PUA domain-containing protein: notes on a nanobody interface

The most distinctive residue of this site is a leucine on a helix whose neighbours are mostly charged: a small greasy patch among acids and a lysine. The target is a bacterial PUA domain-containing protein, and the binder is a nanobody, which meets it through its three variable loops, CDR1, CDR2 and CDR3. Structures and outcomes alike were computed, with binding judged by how a structure prediction model scored each interface; nothing was measured.

Target, PUA domain-containing protein: MPKKGLAARERWIAFGTKPKGRISVDDGAKEALLNGKSLLSVGITVLEGNFETGDIVSVIDRESSEFARGKAGLSSKQLDKVKGSRYDKEIIHRDNIVIL

Starting nanobody: QVQLVESGGGLVQPGGSLRLSCAASGFTFRLYVLGWFRQDPGKEREFVAALRIIRGITAYADSVKGRFTISRDNAKNTLYLQMNNPKPEDTAVYYCARLRRVIIMGEPAEYNYWGQGTQVTVSS

Backbone model:
């Protein structure tokens, strides 16, 4: 059962479609996401799958557990160029992240 | 290595109080959901309470709501269960556990690390 109180948008992100990829993040990024912040490129460690801007992706912690899902703000090809480095835009905007 | 070590169990009289502790190590405590389960001999583990550490979000089984309180001390990496007004039905081995993923918070199969347990006996 999903968590109580999920809005329709959050429910669609979490359960409405199958994730097209997986974004692994470090502990700093996991903490930021759990505190309601956007996913930034610097916190990304591993990228898996082929996806486009707007696709739903899984967010994976350092123990390989999915803890969030989100709507990608970049394609997988764009993200591969910037992962782990500074980048001016968020990779997934906080409004498009669901903590599972 | 992830370790969860319970303590504070023992004999308590009905209407008294007891506080259980779970010392956590081997992981970044604040990034996880931890919970308490209990088990009678010959029965399945039963959900008691859970806490998402970073935000302090709690869930309780109906049978303990209003009597038990889950809490934590981030500085000590320790989870607590305050048991007020215990009843004979609360007699069990109490286990601390860490959630693997959030599908069903009260389901034991969703937890991948467990302590060894601490016995609580509520006298009749």
């Amino acid at each position: 059962m999903p968590k109580k109180g999920l809005a329709a948008r959050e429910r669609w992100i979490a359960f409405g479609t199958k994730p097209k990829g997986r974004i692994s993040v470090d502990d700093g990024a996991k903490e930021a996401l759990l505190n309601g912040k956007s996913l930034l490129s610097v916190g990304i460690t591993v990228l898996e799958g082929n996806f486009e801007t707007g696709d739903i992706v899984s967010v994976i912690d350092r123990e390989s557990s999915e803890f969030a899902r989100g709507k990608a703000g970049l394609s997988s090809k764009q993200l591969d160029k910037v992962k782990g480095s500074r980048y001016d835009k968020e990779i997934i905007h906080r409004d498009n992240i669901v903590i599972l | 290595q992830v370790q969860l070590v319970e303590s504070g169990g023992g004999l308590v009289q009905p209407g008294g109080s007891l506080r259980l502790s779970c010392a956590a190590s081997g992981f970044t405590f604040r990034l996880y959901v931890l919970g308490w389960f209990r088990q009678d001999p010959g029965k399945e583990r039963e959900f008691v309470a859970a806490l998402r550490i970073i935000r302090g979000i709690t869930a309780y089984a109906d049978s303990v709501k209003g009597r038990f309180t889950i809490s934590r001390d981030n500085a000590k990496n320790t989870l607590y269960l305050q048991m007020n007004n215990p009843k004979p039905e609360d007699t069990a081995v109490y286990y601390c556990a860490r959630l693997r993923r959030v599908i069903i918070m009260g389901e034991p199969a969703e937890y991948n690390y467990w302590g060894q347990g601490t016995q609580v006996t509520v006298s009749s």

Numbering is sequential along each chain, so the binder's numbers do not follow an antibody scheme. The leucine is target Leu34, with target Asp27, Lys30, Glu31 and Asn35 on the same helix. Target Glu63 and Leu100 lie on loops nearby. In the starting model, binder Ile54 in CDR2 covered Leu34, while binder Arg30 in CDR1 and Arg98 in CDR3 formed salt bridges with Glu31 and Glu63. The working design is the best one so far, and each round changed it by one or two mutations.

Round 1. The mutations were aspartate in place of Thr28 and lysine in place of Arg52. Scoring of the pair against the target placed it far below the working design, which stayed as it was. Thr28, in CDR1, had hydrogen-bonded to target Asp27, and Arg52, in CDR2, had hydrogen-bonded to the backbone of target Leu100 despite having Lys3 close by. Neither contact could be read reliably afterwards. An acid at 28 would probably repel Asp27, but the pair does not show which mutation did the harm.

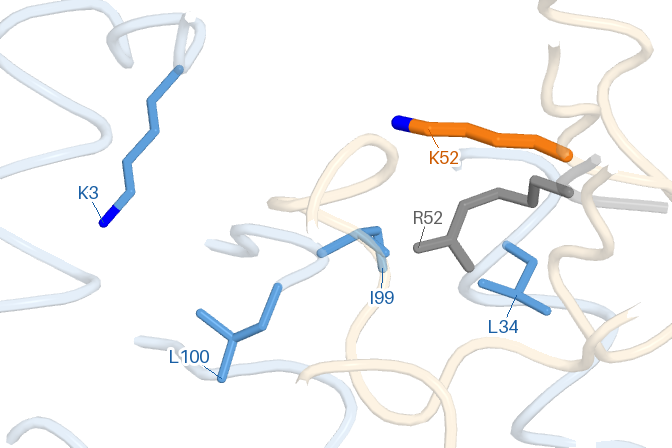
Lysine in place of binder Arg52, near target Lys3, Leu34, Ile99 and Leu100, with the old side chain gray, the new one orange and the target's residues blue. Only one of the repeated predictions is pictured each time, with dashes for its possible hydrogen bonds; a bond that most other predictions lack is treated as absent in the text.

Round 2. The mutation was arginine in place of Tyr32. With it, predicted binding came out much weaker than for the working design, which was kept. Tyr32, in CDR1, had both hydrogen-bonded to target Glu63 and rested against it. Arginine's positive charge might seem to suit that acid, yet the model lost confidence in how the residue sat. The loss of the aromatic ring may have mattered more than the added charge, though the contacts do not prove it.

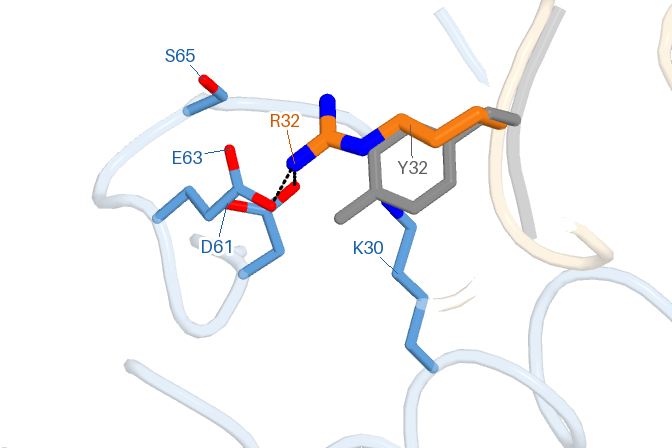
Arginine in place of binder Tyr32, shown with target Lys30, Asp61, Glu63 and Ser65.

Round 3. The mutation was asparagine in place of Tyr113. There was reason to expect it to make binding neither stronger nor weaker, and the working design was left unchanged. Tyr113 lies late in CDR3 and had no lasting contact with the target; Asn113 had none either. That probably explains why swapping a large aromatic side chain for a small polar one made so little difference.

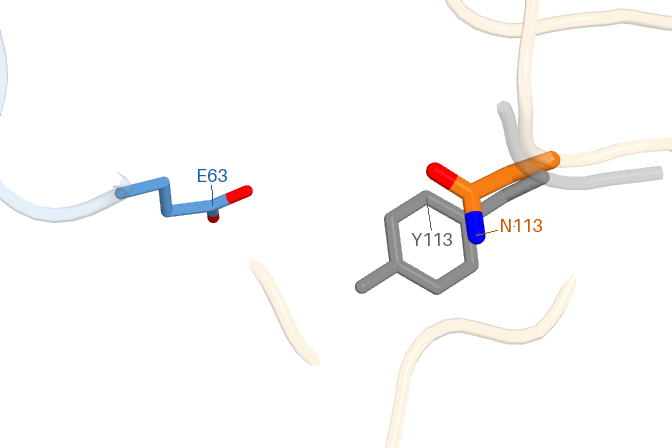
Asparagine in place of binder Tyr113, shown with target Glu63.

Round 4. The mutations were proline in place of Arg55 and tyrosine in place of Arg98. Carrying both, the binder was predicted to bind far worse than the working design, which went forward unaltered. Arg55, in CDR2, had only grazed target Leu34 and Asn35, whereas Arg98 had held a salt bridge with Glu63. Tyrosine has no positive charge with which to keep that bridge, a likely part of the loss. The proline's share is unknown.

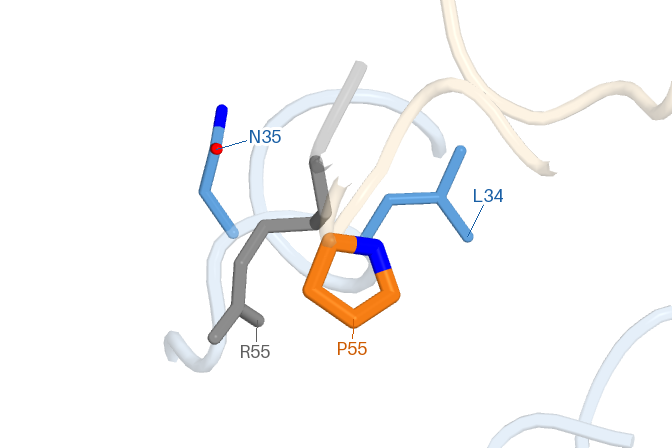
Proline in place of binder Arg55, laid onto the earlier design's pose beside target Leu34 and Asn35.

Round 5. The mutations were arginine in place of Thr28 and tyrosine in place of Ile54. Scoring of this combination against the target placed it far below the working design, so neither was carried forward. The threonine's hydrogen bond to Asp27 and the isoleucine's cover over Glu31, Leu34 and Asn35 both became unreadable. Tyrosine is bulkier and more polar than isoleucine, which may have suited the leucine patch poorly, but the arginine could equally have been at fault.

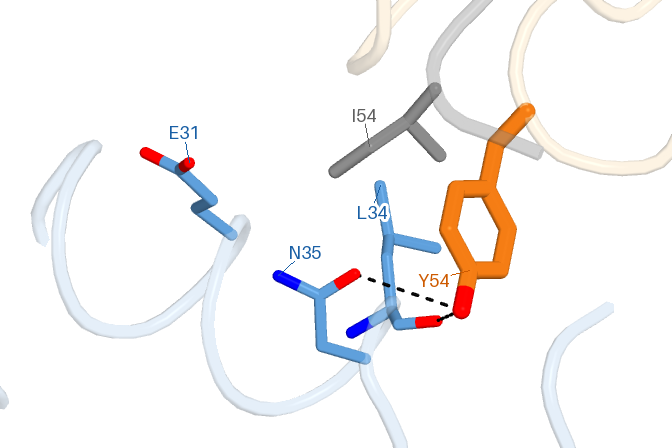
Tyrosine in place of binder Ile54, shown with target Glu31, Leu34 and Asn35.

Round 6. The mutations were phenylalanine in place of Arg55 and threonine in place of Arg100. With both, predicted binding came out much weaker than for the working design, which again stayed. The two arginines had made only marginal contacts, Arg55 with Leu34 and Asn35, and Arg100, in CDR3, with Ser65. So large a loss is not explained by those contacts. Two positive charges were removed beside a partly acidic surface, but whether that was the cause remains open.

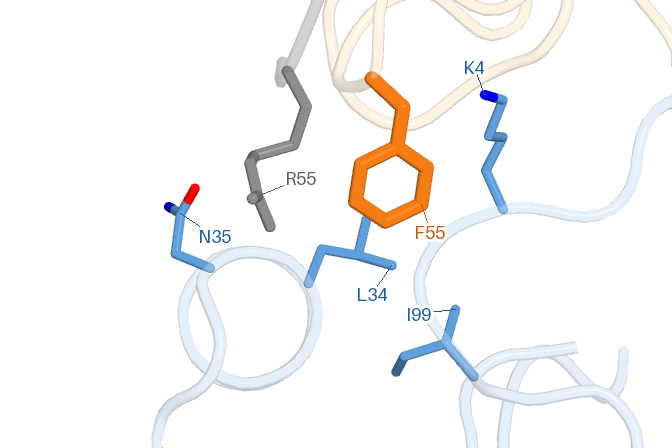
Phenylalanine in place of binder Arg55, shown with target Lys4, Leu34, Asn35 and Ile99.

Round 7. The mutations were lysine in place of Arg30 and tyrosine in place of Arg98. There was reason to expect them to make binding much weaker, and the working design was retained. Arg30 had lain against Glu31 and formed a salt bridge with it; Arg98 had done its work at Glu63. Lysine keeps the positive charge at 30, while tyrosine gives it up at 98, so the second mutation is the likelier culprit. The pair cannot settle it.

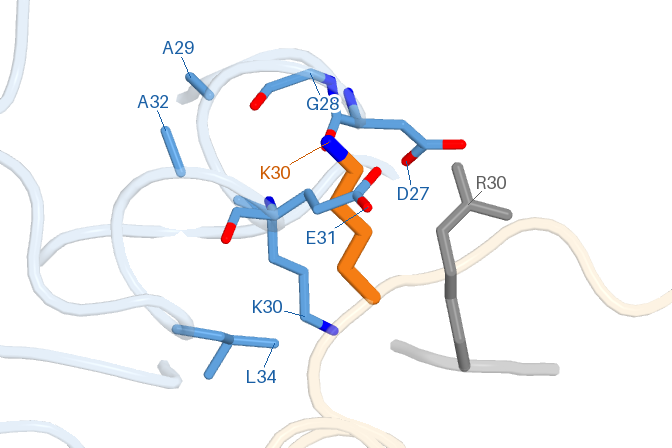
Lysine in place of binder Arg30, laid onto the earlier design's pose near target Asp27, Lys30, Glu31 and Leu34.

Round 8. The mutations were serine in place of Arg30 and phenylalanine in place of Tyr113. Carrying them, the binder was predicted to bind worse than the working design, which was not replaced. Ser30 lost both the salt bridge and the close contact with Glu31, as expected of a short, uncharged side chain. Position 113 stayed clear of the target before and after. The serine therefore looks the more likely cause, although phenylalanine was not tried by itself.

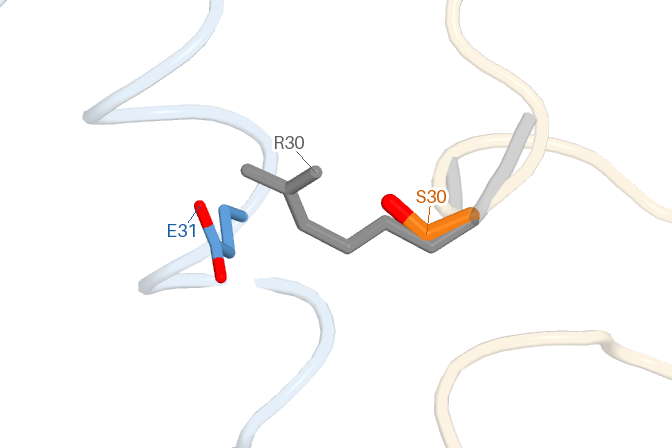
Serine in place of binder Arg30, shown with target Glu31.

Round 9. The mutations were arginine in place of Leu31 and phenylalanine in place of Ile54. Scoring of the two together placed them far below the working design, and they were dropped. Leu31, in CDR1, had nestled against Asp27, Lys30 and Glu31, and its backbone had hydrogen-bonded to Lys30. Ile54 had covered the leucine patch. Two nonpolar contact residues changed at once and neither new contact could be trusted, so the cause cannot be assigned.

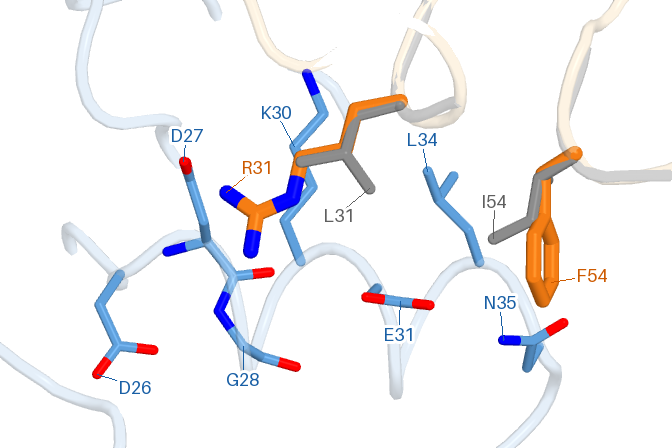
Arginine in place of binder Leu31 and phenylalanine in place of Ile54, laid onto the earlier design's pose near target Asp27, Lys30, Glu31 and Leu34.

Round 10. The mutations were aspartate in place of Thr28 and leucine in place of Tyr32. With this pair, predicted binding came out much weaker than for the working design, which remained the base. Leucine cannot make the side-chain hydrogen bond that Tyr32 had made to Glu63, and Asp28 again set an acid near Asp27. Both changes plausibly hurt, but they were not separated.

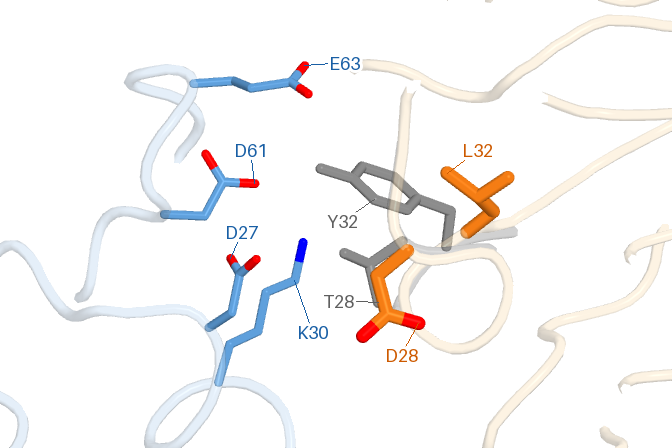
Leucine in place of binder Tyr32 and aspartate in place of Thr28, laid onto the earlier design's pose near target Asp27, Lys30, Asp61 and Glu63.

Round 11. The mutations were lysine in place of Arg98 and arginine in place of Ile103. There was reason to expect them to make binding stronger, and the pair became the new working design. Lys98 kept the salt bridge with Glu63, as its positive charge allows. Ile103, in CDR3, had only brushed target Met1, and Arg103 showed no lasting contact of its own. The binder also shifted on the target, so the contacts do not say where the gain came from.

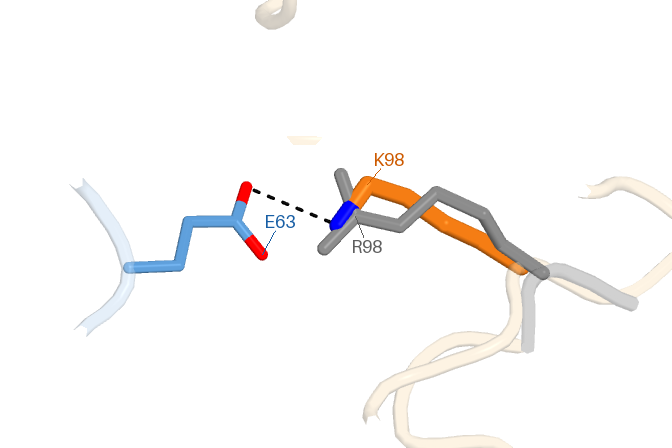
Lysine in place of binder Arg98, shown with target Glu63.

Round 12. The mutations were asparagine in place of Thr28 and histidine in place of Leu31. Carrying both, the binder was predicted to bind far worse than the working design, which was held. Thr28 had still been bonded to Asp27, and Leu31 had still sat against Asp27, Lys30 and Glu31. Histidine is more polar than leucine and may have fitted that contact less well, but asparagine's effect is mixed in with it.

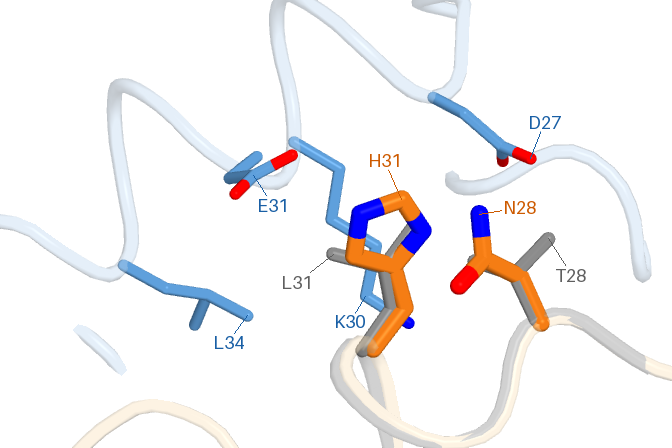
Histidine in place of binder Leu31 and asparagine in place of Thr28, laid onto the earlier design's pose near target Asp27, Lys30, Glu31 and Leu34.

Round 13. The mutation was asparagine in place of Ile54. Scoring of this single change against the target placed it far below the working design, so Ile54 stayed. The isoleucine had been covering Glu31 and Leu34; Asn54 lost both and only skimmed Asn35. Here the position was tested alone. The likely reason is polarity: asparagine is a poor partner for a leucine.

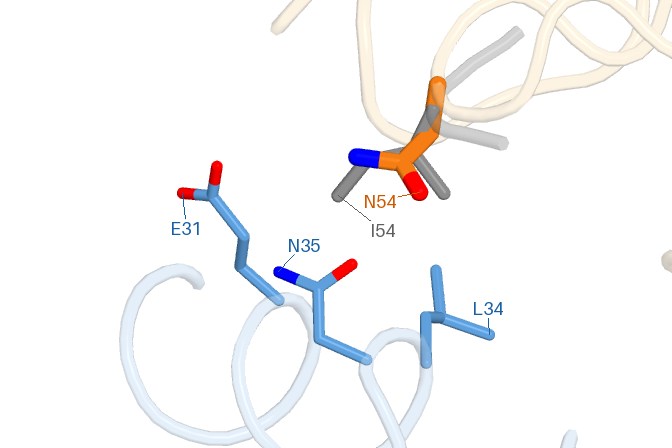
Asparagine in place of binder Ile54, shown with target Glu31, Leu34 and Asn35.

Round 14. The mutations were lysine in place of Phe27 and leucine in place of Ile54. With the two together, predicted binding came out much weaker than for the working design, which was unchanged. Phe27, in CDR1, had made only a glancing contact with Glu63. Leucine is as nonpolar as isoleucine and similar in size, so suspicion falls on the lysine, but the contacts do not show why it would cost so much.

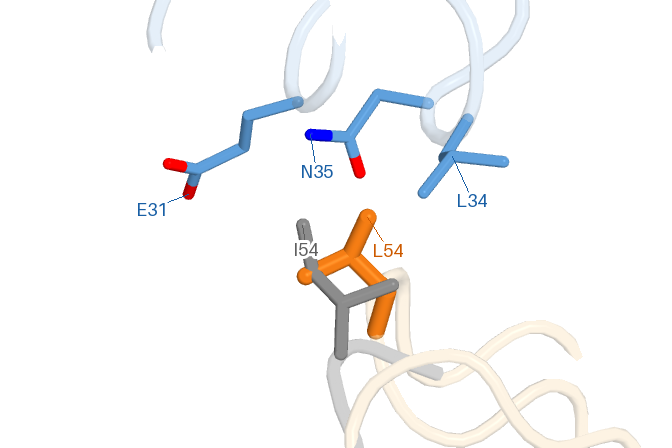
Leucine in place of binder Ile54, shown with target Glu31, Leu34 and Asn35.

Round 15. The mutations were leucine in place of Ile54 and tyrosine in place of Val102. There was reason to expect them to make binding stronger, and both were carried forward. Leu54 kept the contacts with Glu31 and Leu34. In CDR3, Val102 had touched Leu100 alone, whereas Tyr102 reached Phe67 as well, and its larger aromatic ring probably helped. The gain came despite the loss of Tyr32's hydrogen bond to Glu63, and it belongs to the pair.

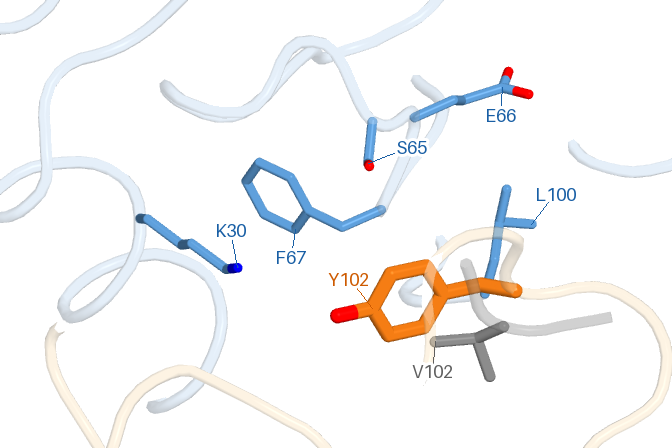
Tyrosine in place of binder Val102, shown with target Lys30, Ser65, Glu66, Phe67 and Leu100.

Round 16. The mutation was arginine in place of Lys98, restoring the original residue. Carrying it, the binder was predicted to bind better than the working design, and it was adopted. The salt bridge with Glu63 was present either way, so it cannot explain the gain by itself. The binder shifted again: Tyr32 regained its hydrogen bond to Glu63 but no longer rested against it, Leu54 reached Asn35, and binder Arg101 formed a salt bridge with Glu66. Leu31's backbone bond to Lys30 and Arg52's bond to the backbone of Leu100 were lost. The new contacts probably outweighed the lost ones.

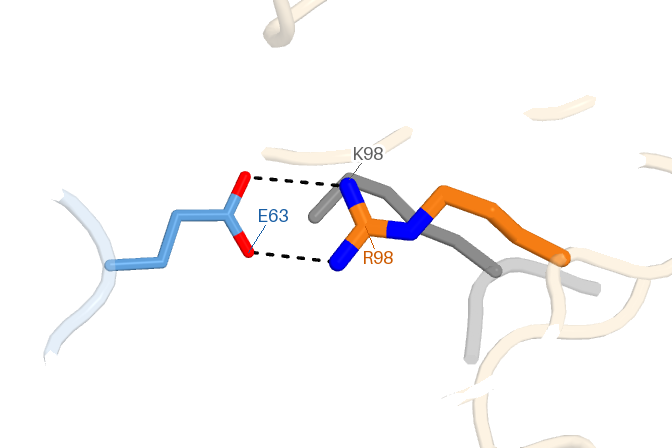
Arginine in place of binder Lys98, shown with target Glu63.

The design from round 16 was the best overall, predicted to bind far better than the starting nanobody. It differs from the start by leucine at 54, tyrosine at 102 and arginine at 103.

Final nanobody: QVQLVESGGGLVQPGGSLRLSCAASGFTFRLYVLGWFRQDPGKEREFVAALRILRGITAYADSVKGRFTISRDNAKNTLYLQMNNPKPEDTAVYYCARLRRYRIMGEPAEYNYWGQGTQVTVSS

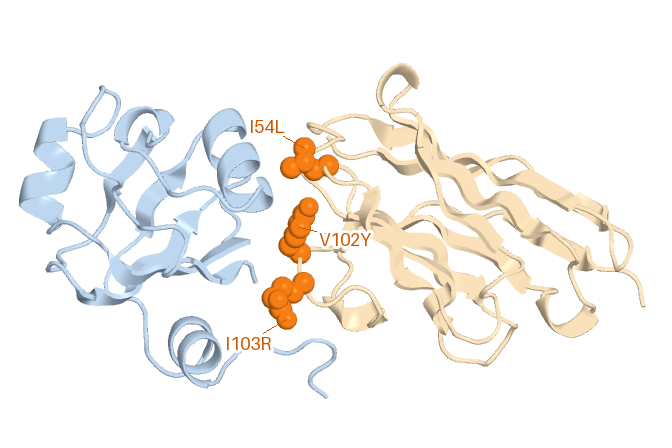
The whole final complex, with the target pale blue, the binder pale orange and the side chains that differ from the start as orange spheres.

What this target wants from a binder, as far as the predictions go, is a nonpolar side chain over Leu34 and positive charges facing its acids. At binder position 54 they favor leucine or isoleucine. Asparagine failed there alone, and tyrosine and phenylalanine failed in company.

At 98 they favor a positive charge for Glu63, with arginine ahead of lysine in the one direct comparison; tyrosine failed twice, each time with a partner. At 30, arginine suits Glu31, and serine lost that contact. Lysine there remains unresolved.

In CDR1, the predictions favor keeping Tyr32, since arginine failed alone and leucine failed in a pair. Thr28 and Leu31 also look worth keeping, though every replacement was tested alongside another mutation. Phe27 is best left alone on similar, thinner evidence.

In CDR3, tyrosine at 102 lies against Leu34 and Ile99 in the final model, and Arg101 pairs with Glu66 even with Arg69 close by. Arg103 rests on Leu6 and Leu100 and shares a backbone hydrogen bond with Leu100. Since restoring Arg98 helped again, the gain in round 11 may have come from Arg103, but that remains an inference.

The main things to avoid are polar residues over Leu34 and the loss of positive charge opposite Glu31 or Glu63. Replacing Arg55 and Arg100 together also looks risky, for reasons the contacts leave unclear. Position 113, away from the target, accepted asparagine without predicted cost.